# Designing a nanobody against ADP-ribosylglycohydrolase

How can a binder cover greasy side chains while also accommodating the charges and backbone groups among them? This site on ADP-ribosylglycohydrolase poses that problem: its helices and loops set leucine, methionine and tyrosine beside glutamate, aspartate and lysine.

Target sequence: MLGAVFGDIVGSAYEWNNVKRKNFPLHRSSTRYTDDSVMTLAVAKWLMEDLEHSEQGLINAMQQLGHAHPRAGYGGRFRKWLASNNPQPYNSWGNGSAMRVSPVALYATSLEESLELAKKSAIVTHNHPEGIKGALAVAECVFICKDADHLESAKEIIRSKIPQKYDYNLNRTLDEIRPNYSFDVSCQGSVPEAIIAFLESTSLEECVRNAISIGGDSDTIAAIACSIFAANKEWREEQLMSQFTKYLPDDLIRIMDKFEKLVYHNNPT

Starting nanobody: QVQLVESGGGLVQAGGSLRLSCAASGFTVSDGNMAWYRQAPGKEREWVAAIYVLGDSTKYADSVKGRFTISRDNAKNTVYLQMNSLKPEDTAVYYCYVRYGKKYWGQGTQVTVSA

Computed backbone of the complex, before any changes:
């Protein structure tokens, strides 16, 4: 299972019923997949159908899966985009670009390719500078974690590079954020907090709990944080994530399984 | 270890046909995005055709559309490039390629099309 999909499913039950604590059930009667999972897997589908990495190929993959999953909980502007015969970017600064970006970083063979594909994945809808920046920052974090031998080394690189490159304040703690943090769907108001949730985490379960514990847009914050944490094969906790496959329909499972084979195989170089 | 071994190159007259083969080991060809590239003397390597992980979908460079066909045989773990109506400008070393976690290249097979 992809970390973004795992974080979305666990966080879905807390999106409209925020918690300000780490001790909560991972499974609830309201636990489901959302638009975060559908659009993450649309990006994965695109990469499995298009070696040219065309913007039109991405638009097609997003519209096909969006139409197949019409009740996933799309935002109003994005719902209009999905319905359009000639969809155009709508200058969004929302975190929807950052939530779906992780497959490009898992697929990429260099940081340069990760950032190029991340920009392409964002600009079909989220062509506002903050929307692009959020996607680039998450893709960079995912790539750093994927490429690292040790997760703690990846965290040190992220702490040193990401704040300066993307103008994000990562010098806050979750304990400082949690009391006053509220629902914010902007990249600049959620991506830094998702990265901090990742940085404070030593397991995938702790990562999803940390991300949800601050409240706000809980499924998206958890999707972003877990997409970064689970990028390293050693730390994915596959047994934990496998418990959440039951929340996905078969078409999304098939796309995800094929994408995982493409990016998570055990071939040494 | 992922390996790609091309075969089936050679000398052919203009208007003729060749079938290139790419035998794969270390992975299953249906699990990777597979392609053929070519490189003519003094030119950069260029993409020719691709066959993708999902649905055996295929794409072709404009210069080869209608003349070349990419396919795979999962039982033989092999990808093919059927080249018809060959032209002198198709003369190149042809490389098999896969994206499967990393990027892997074969060593290439020479195709020479005489006028």
């Amino acid at each position: 299972m992809l970390g973004a999909v795992f974080g979305d499913i666990v966080g879905s039950a807390y999106e409209w019923n925020n918690v300000k604590r780490k001790n909560f059930p991972l499974h609830r009667s309201s636990t489901r997949y959302t638009d975060d999972s559908v659009m993450t897997l649309a990006v994965a589908k695109w990469l499995m159908e298009d070696l040219e990495h065309s913007e039109q190929g991405l638009i097609n993959a997003m519209q096909q899966l969006g139409h197949a999953h019409p009740r996933a909980g799309y935002g109003g502007r994005f719902r209009k985009w999905l319905a359009s015969n000639n969809p155009q970017p709508y200058n969004s600064w929302g975190n929807g670009s950052a939530m779906r970006v992780s497959p490009v970083a898992l697929y990429a063979t260099s940081l340069e390719e990760s950032l190029e594909l991340a920009k392409k994945s964002a600009i079909v809808t989220h062509n506002h500078p903050e929307g692009i920046k959020g996607a680039l920052a998450v893709a960079e974090c995912v790539f750093i974690c994927k490429d690292a031998d040790h997760l703690e080394s990846a965290k040190e690189i992220i702490r040193s590079k990401i704040p300066q490159k993307y103008d994000y304040n990562l010098n806050r703690t979750l304990d400082e954020i949690r009391p006053n943090y509220s629902f914010d769907v902007s990249c600049q108001g959620s991506v830094p907090e998702a990265i901090i949730a990742f940085l404070e985490s030593t397991s995938l379960e702790e990562c999803v709990r940390n991300a949800i514990s601050i409240g706000g847009d809980s499924d998206t914050i958890a999707a972003i944080a877990c997409s970064i944490f689970a990028a390293n094969k050693e730390w994915r906790e596959e047994q934990l994530m496998s418990q959440f496959t039951k929340y996905l329909p078969d078409d999304l499972i098939r796309i995800m399984d094929k994408f995982e084979k493409l990016v998570y195989h055990n071939n040494p170089t | 270890q992922v390996q790609l071994v091309e075969s089936g190159g050679g000398l052919v007259q203009a208007g003729g046909s060749l079938r290139l083969s790419c035998a794969a080991s270390g992975f299953t060809v249906s699990d990777g995005n597979m392609a053929w590239y070519r490189q003519a003397p003094g030119k950069e390597r260029e993409w020719v055709a691709a066959i993708y992980v999902l649905g055996d979908s295929t794409k072709y460079a404009d210069s080869v559309k209608g003349r070349f066909t990419i396919s795979r045989d999962n039982a033989k773990n092999t990808v093919y490039l059927q080249m018809n109506s060959l032209k002198p400008e198709d003369t190149a070393v042809y490389y098999c390629y896969v994206r499967y976690g990393k990027k892997y290249w074969g060593q290439g097979t020479q195709v020479t099309v005489s006028a």

Residues are numbered sequentially along each chain, not by an antibody scheme. Every substitution is in the nanobody, and each candidate is compared with the baseline, the best design so far. All structures and outcomes here are a model's predictions, untested by experiment.

## Candidate 1: p.Arg99Asn

What happens when a long, charged CDR3 residue becomes a short amide?

Result: The candidate is a far poorer predicted binder. Arg99 lies against target Leu51 and Tyr107, hydrogen-bonds to the latter's backbone and side chain, and forms a salt bridge with target Glu113. With Asn99, the model cannot place the nanobody reliably. Asparagine may be too short to reach these partners.

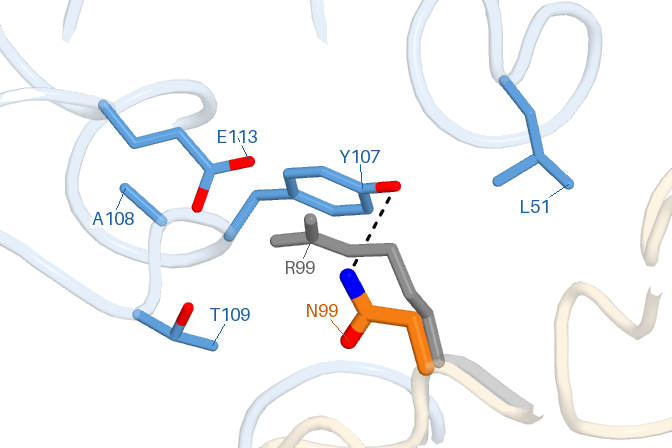
The p.Arg99Asn substitution, with the old side chain gray, the new one orange, and target residues including Leu51, Tyr107 and Glu113 blue. Only one of the repeated predictions is pictured each time, with dashes for its possible hydrogen bonds; the text counts only contacts that most of the models share.

## Candidate 2: p.Gly26Thr + p.Tyr100Asp

How does threonine in CDR1 fare alongside aspartate in CDR3?

Result: Binding is much less likely, by the model. Gly26 has no lasting target contact, while Tyr100 rests on target His265 and hydrogen-bonds to it through its own backbone. No dependable complex emerges for the pair. Trading a ring for a charge could be responsible, but neither substitution is tested alone.

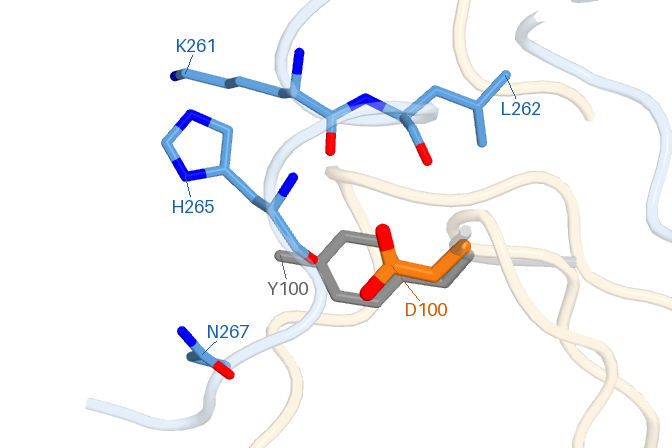
The p.Tyr100Asp substitution near target Lys261, Leu262 and His265.

## Candidate 3: p.Tyr52Lys

What does a positive charge do in place of this CDR2 ring?

Result: It gives a much poorer predicted binder. Tyr52 lies along target Glu49, Asp50 and Leu51 and hydrogen-bonds to the Leu51 backbone. Lysine leaves the binding arrangement uncertain. Despite its acids, this stretch seems to suit a polar ring better than a flexible cation.

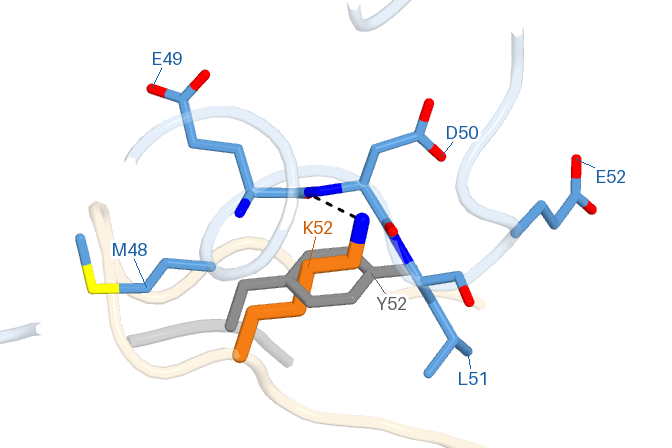
The p.Tyr52Lys substitution beside target residues Met48 through Glu52.

## Candidate 4: p.Thr58Ile

Does it matter if this CDR2 threonine becomes hydrophobic?

Result: The candidate is about as likely to bind, by the model, and the baseline stays. Neither residue touches the target consistently. Neighboring nanobody Lys59 gains a hydrogen bond to the backbone of target Glu49, without evident benefit.

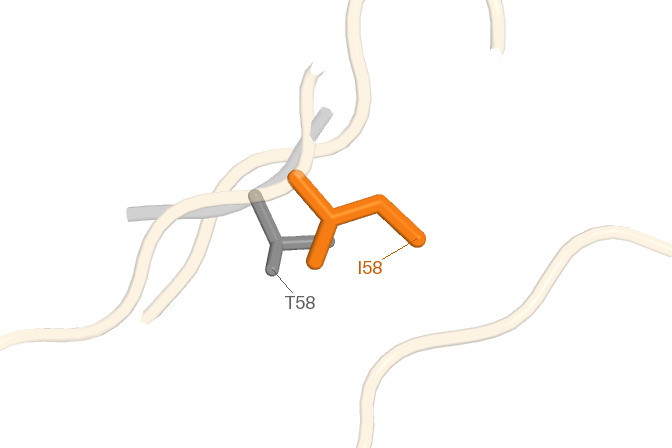
The p.Thr58Ile substitution, with no target residue near enough to draw.

## Candidate 5: p.Tyr52Phe

What follows from removing just the hydroxyl of Tyr52?

Result: The nanobody becomes a poorer predicted binder. Phe52 covers target Met48 through Leu51 but lacks the hydrogen bond to the Leu51 backbone. Nanobody Asn33 and Arg99 also lose contact with that leucine. The hydroxyl probably helps seat the nanobody on this loop.

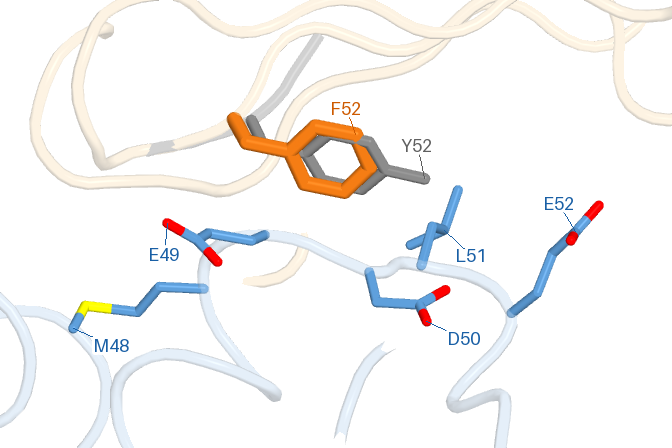
The p.Tyr52Phe substitution with target Met48 through Glu52.

## Candidate 6: p.Tyr100Ile

How does a branched aliphatic side chain compare with tyrosine at this CDR3 position?

Result: This is a better predicted binder, and it becomes the baseline. Ile100 still touches target His265 and also reaches target Leu262. The backbone hydrogen bond from position 100 to His265 disappears, while nanobody Gly26 gains one. The added hydrophobic contact may explain the improvement.

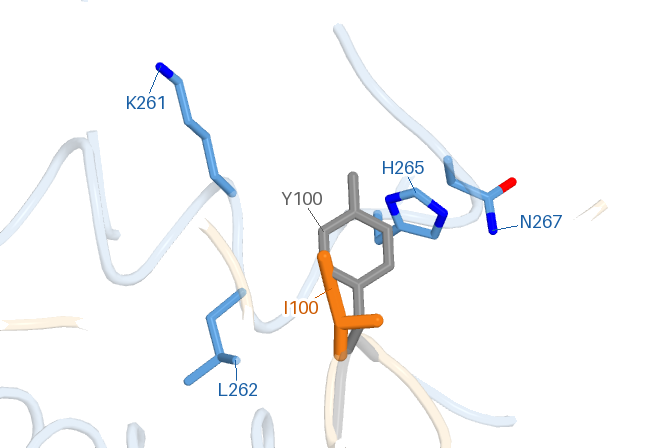
The p.Tyr100Ile substitution near target Leu262 and His265.

## Candidate 7: p.Tyr52Val + p.Arg99Asn

What if side chains in CDR2 and CDR3 shrink together?

Result: By the model, the candidate is far less likely to bind. In the baseline, Tyr52 spans target Met48 through Leu51, and Arg99 engages target Tyr107 and Glu113. The new pair yields no trustworthy placement. Since p.Arg99Asn is already very damaging in candidate 1, valine's share is unknown.

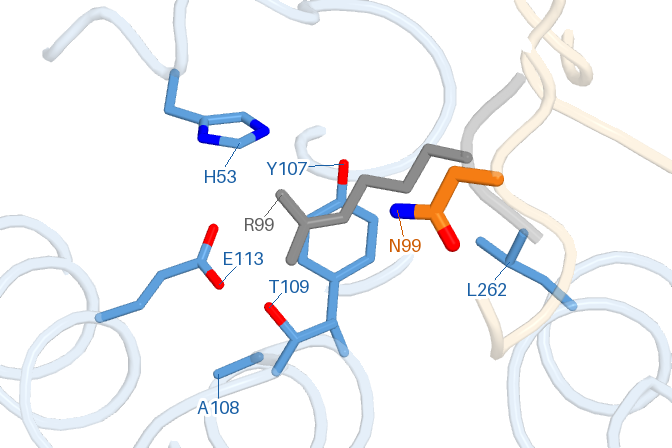
The p.Arg99Asn substitution with target Tyr107, Glu113 and Leu262.

## Candidate 8: p.Arg99Tyr

How does a neutral aromatic residue do in place of the CDR3 arginine?

Result: Binding becomes more likely, by the model, and Tyr99 is carried forward. It gives up the salt bridge to target Glu113 and the hydrogen bond to the target Tyr107 side chain. It still rests on Tyr107 and bonds to its backbone, and now touches target Leu262, which nanobody Ile100 releases. Nanobody Tyr104 also gains a hydrogen bond to target Asn266. A ring bridging two largely nonpolar side chains appears to outweigh the charge pair.

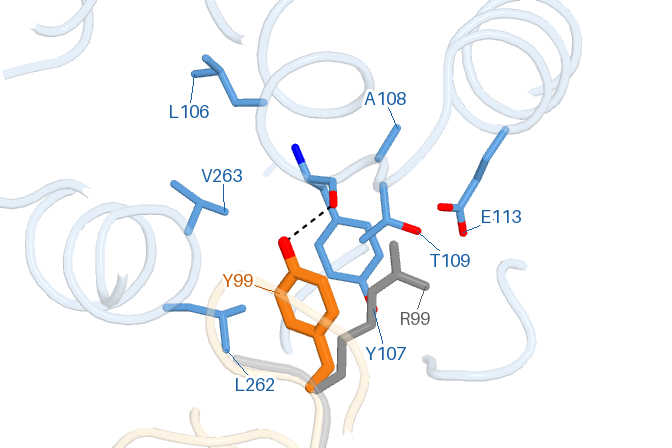
The p.Arg99Tyr substitution among target Tyr107, Glu113 and Leu262.

## Candidate 9: p.Asn33Ile + p.Ile100Phe

What comes of pairing isoleucine in CDR1 with phenylalanine in CDR3?

Result: The pair makes a better predicted binder, and both enter the baseline. Ile33 lacks asparagine's hydrogen bond to the target Leu47 backbone, but keeps contact with target Met48 and Leu51 and adds Leu262. Phe100, like Ile100, lies against target His265.

Elsewhere, nanobody Asp31 gains a salt bridge with target Lys261, and nanobody Leu54 meets target Glu49, while the hydrogen bonds from nanobody Gly26 and Tyr104 vanish. This candidate alone cannot divide the credit.

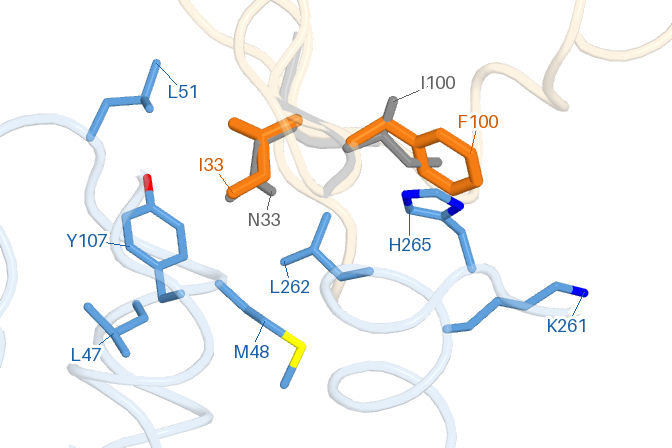
The p.Asn33Ile + p.Ile100Phe substitutions with target Met48, Leu51, Leu262 and His265.

## Candidate 10: p.Leu54Gly

What is the effect of removing this CDR2 side chain?

Result: The candidate is less likely to bind, by the model. Leu54 touches target Lys45, Met48, Glu49 and Lys258, whereas glycine holds no stable contact. Nanobody Val53 shifts from target Met48 to Lys258 and Leu262, and nanobody Trp47 meets target Glu52. These gains apparently cannot replace leucine's cover of the methionine and its charged neighbors.

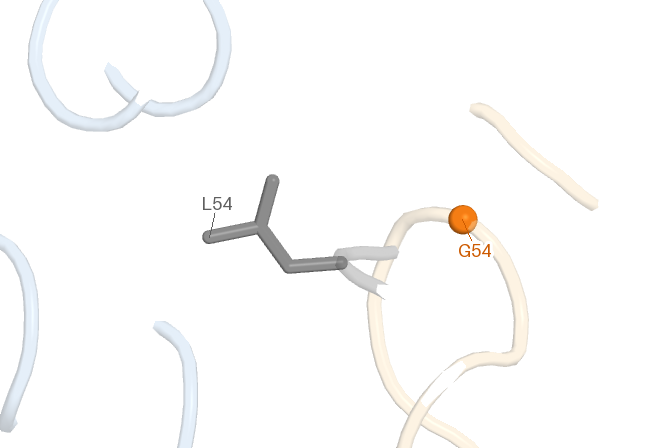
The p.Leu54Gly substitution, with the old binder overlaid on the new pose and no target residue near enough to draw.

## Candidate 11: p.Tyr97His

How does a smaller, more polar ring perform at the start of CDR3?

Result: Histidine makes a poorer predicted binder. Tyr97 leans on target Leu51, while His97 has no persistent partner. The larger ring probably helps shield that leucine from water.

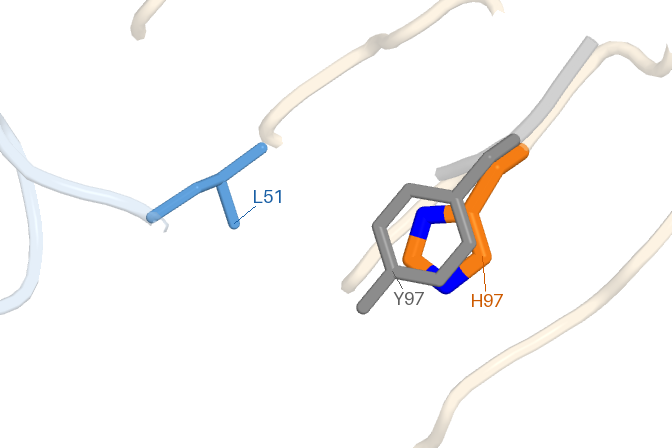
The p.Tyr97His substitution beside target Leu51.

## Candidate 12: p.Tyr52Trp

What happens with a larger aromatic residue at position 52?

Result: The modelled likelihood of binding falls sharply. Trp52 still covers target Met48 through Leu51, but hydrogen-bonds to the backbones of Met48 and Glu49 instead of Leu51. Nanobody Tyr97 loses its contact with that leucine too. The bulkier ring may disturb the fit around Leu51 in a way the new bonds cannot offset.

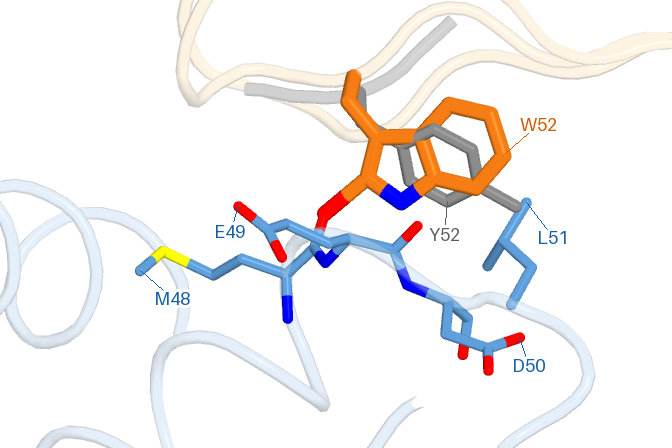
The p.Tyr52Trp substitution against target Met48 through Leu51.

## Candidate 13: p.Ile33Asn

What if position 33 returns to asparagine while Phe100 stays?

Result: The reversion is a poorer predicted binder. Asn33 regains its hydrogen bond to the target Leu47 backbone and still touches target Leu51, but loses Met48 and Leu262. Nanobody Leu54 also leaves target Glu49. This isolates a benefit of Ile33, plausibly its fit among three hydrophobic side chains.

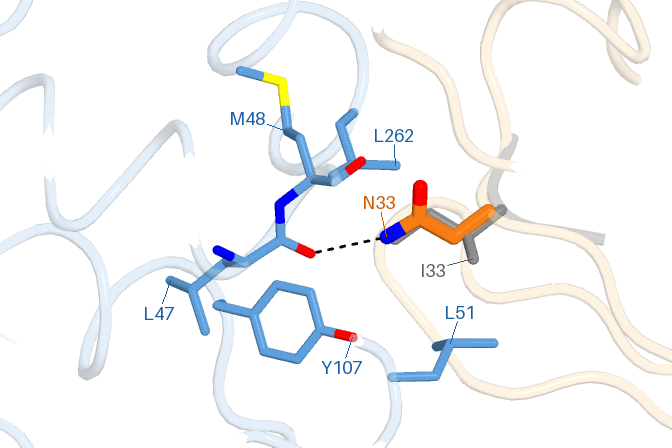
The p.Ile33Asn substitution with target Leu47, Met48, Leu51 and Leu262.

## Candidate 14: p.Tyr99Gln

How does a flexible amide compare with the ring at position 99?

Result: By the model, binding is less likely. Gln99 keeps tyrosine's contact and backbone hydrogen bond with target Tyr107 and adds a bond to its side chain, but misses target Leu262. The nonpolar contact seems worth more than the extra bond.

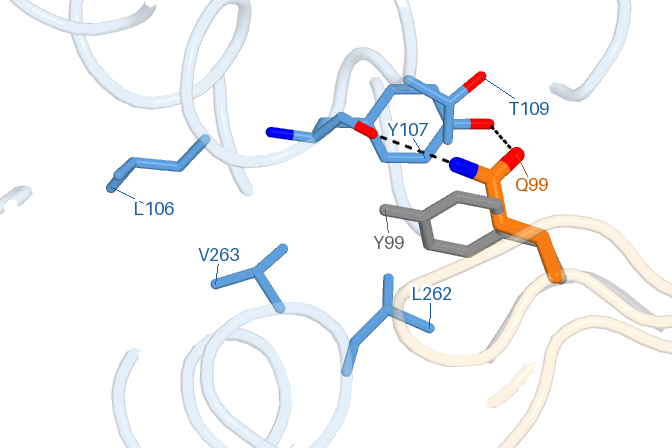
The p.Tyr99Gln substitution near target Tyr107 and Leu262.

## Candidate 15: p.Tyr99Arg

How does the original arginine fare in the present baseline?

Result: It yields a poorer predicted binder. Arg99 restores the salt bridge to target Glu113 and the hydrogen bond to the target Tyr107 side chain, yet lacks tyrosine's contact with target Leu262. This supports the inference from glutamine.

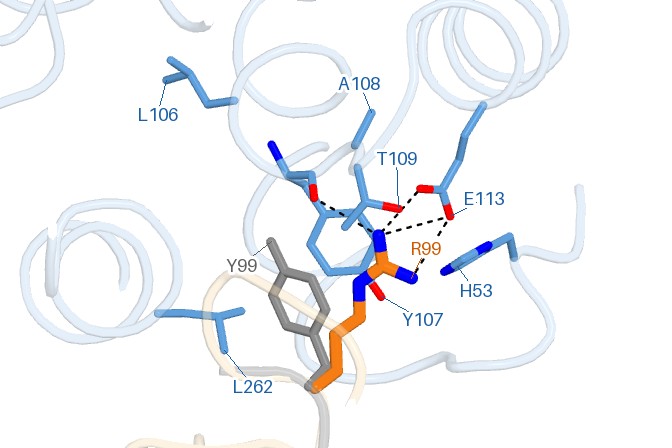
The p.Tyr99Arg substitution with target Tyr107, Glu113 and Leu262.

## Candidate 16: p.Ile33Asn + p.Gly101Ala

What happens when asparagine at position 33 is joined by an added methyl group in CDR3?

Result: The candidate is much less likely to bind, by the model. Asn33 again bonds to the target Leu47 backbone and loses target Leu262, though it keeps Met48 and Leu51. Ala101 retains glycine's backbone-to-backbone hydrogen bond with Leu262, and nanobody Trp47 gains contact with target Glu52. The drop exceeds that for p.Ile33Asn alone, suggesting a cost of alanine that the contacts do not explain.

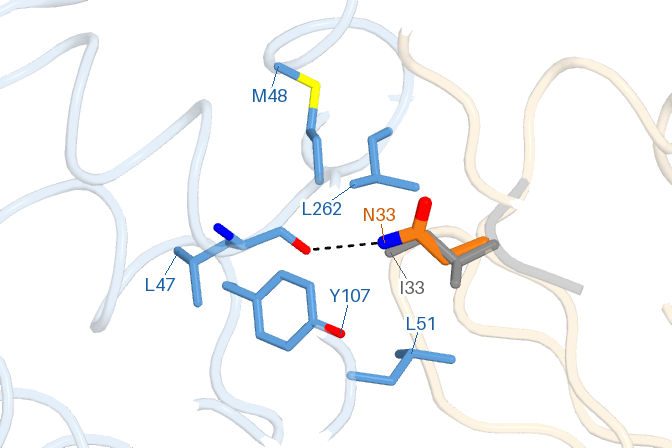
The p.Ile33Asn substitution among target Leu47, Met48, Leu51 and Leu262.

## The best design

Candidate 9 is the best overall and a far better predicted binder than the start, from which it differs by p.Asn33Ile + p.Arg99Tyr + p.Tyr100Phe. Its interface is modelled with confidence.

Final sequence: QVQLVESGGGLVQAGGSLRLSCAASGFTVSDGIMAWYRQAPGKEREWVAAIYVLGDSTKYADSVKGRFTISRDNAKNTVYLQMNSLKPEDTAVYYCYVYFGKKYWGQGTQVTVSA

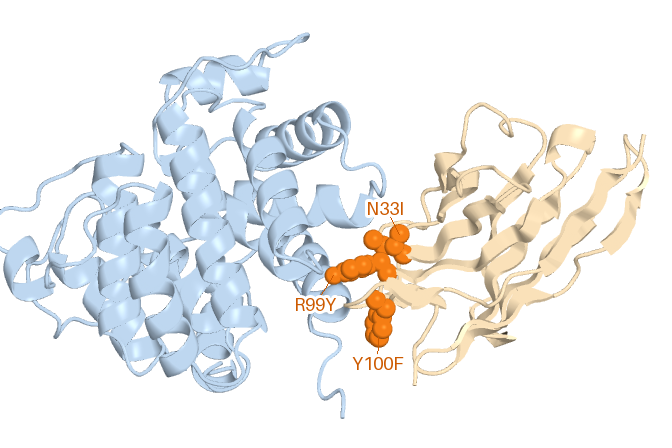
The whole final complex, with the target pale blue, the nanobody pale orange, and side chains that differ from the start as orange spheres.

## What this target wants

The predictions favor hydrophobic cover over target Met48, Leu51 and Leu262, secured by hydrogen bonds to the target backbone. In the nanobody, that means isoleucine at 33 to touch all three, tyrosine at 52 to bond to the Leu51 backbone, and tyrosine at 99 to bridge target Tyr107 and Leu262. Nanobody Leu54 and Tyr97 extend the cover.

Position 100 accommodates isoleucine or phenylalanine against target His265, and glycine appears the safer choice at 101. Nanobody Asp31 and Lys103 pair with target Lys261 and Glu113, though no candidate tests their value.

The predictions disfavor lysine, phenylalanine or tryptophan at 52, glycine at 54, histidine at 97, asparagine at 33, and an amide or arginine at 99. At 33 and 99 especially, they favor keeping nonpolar contact over trading it for another hydrogen bond or salt bridge.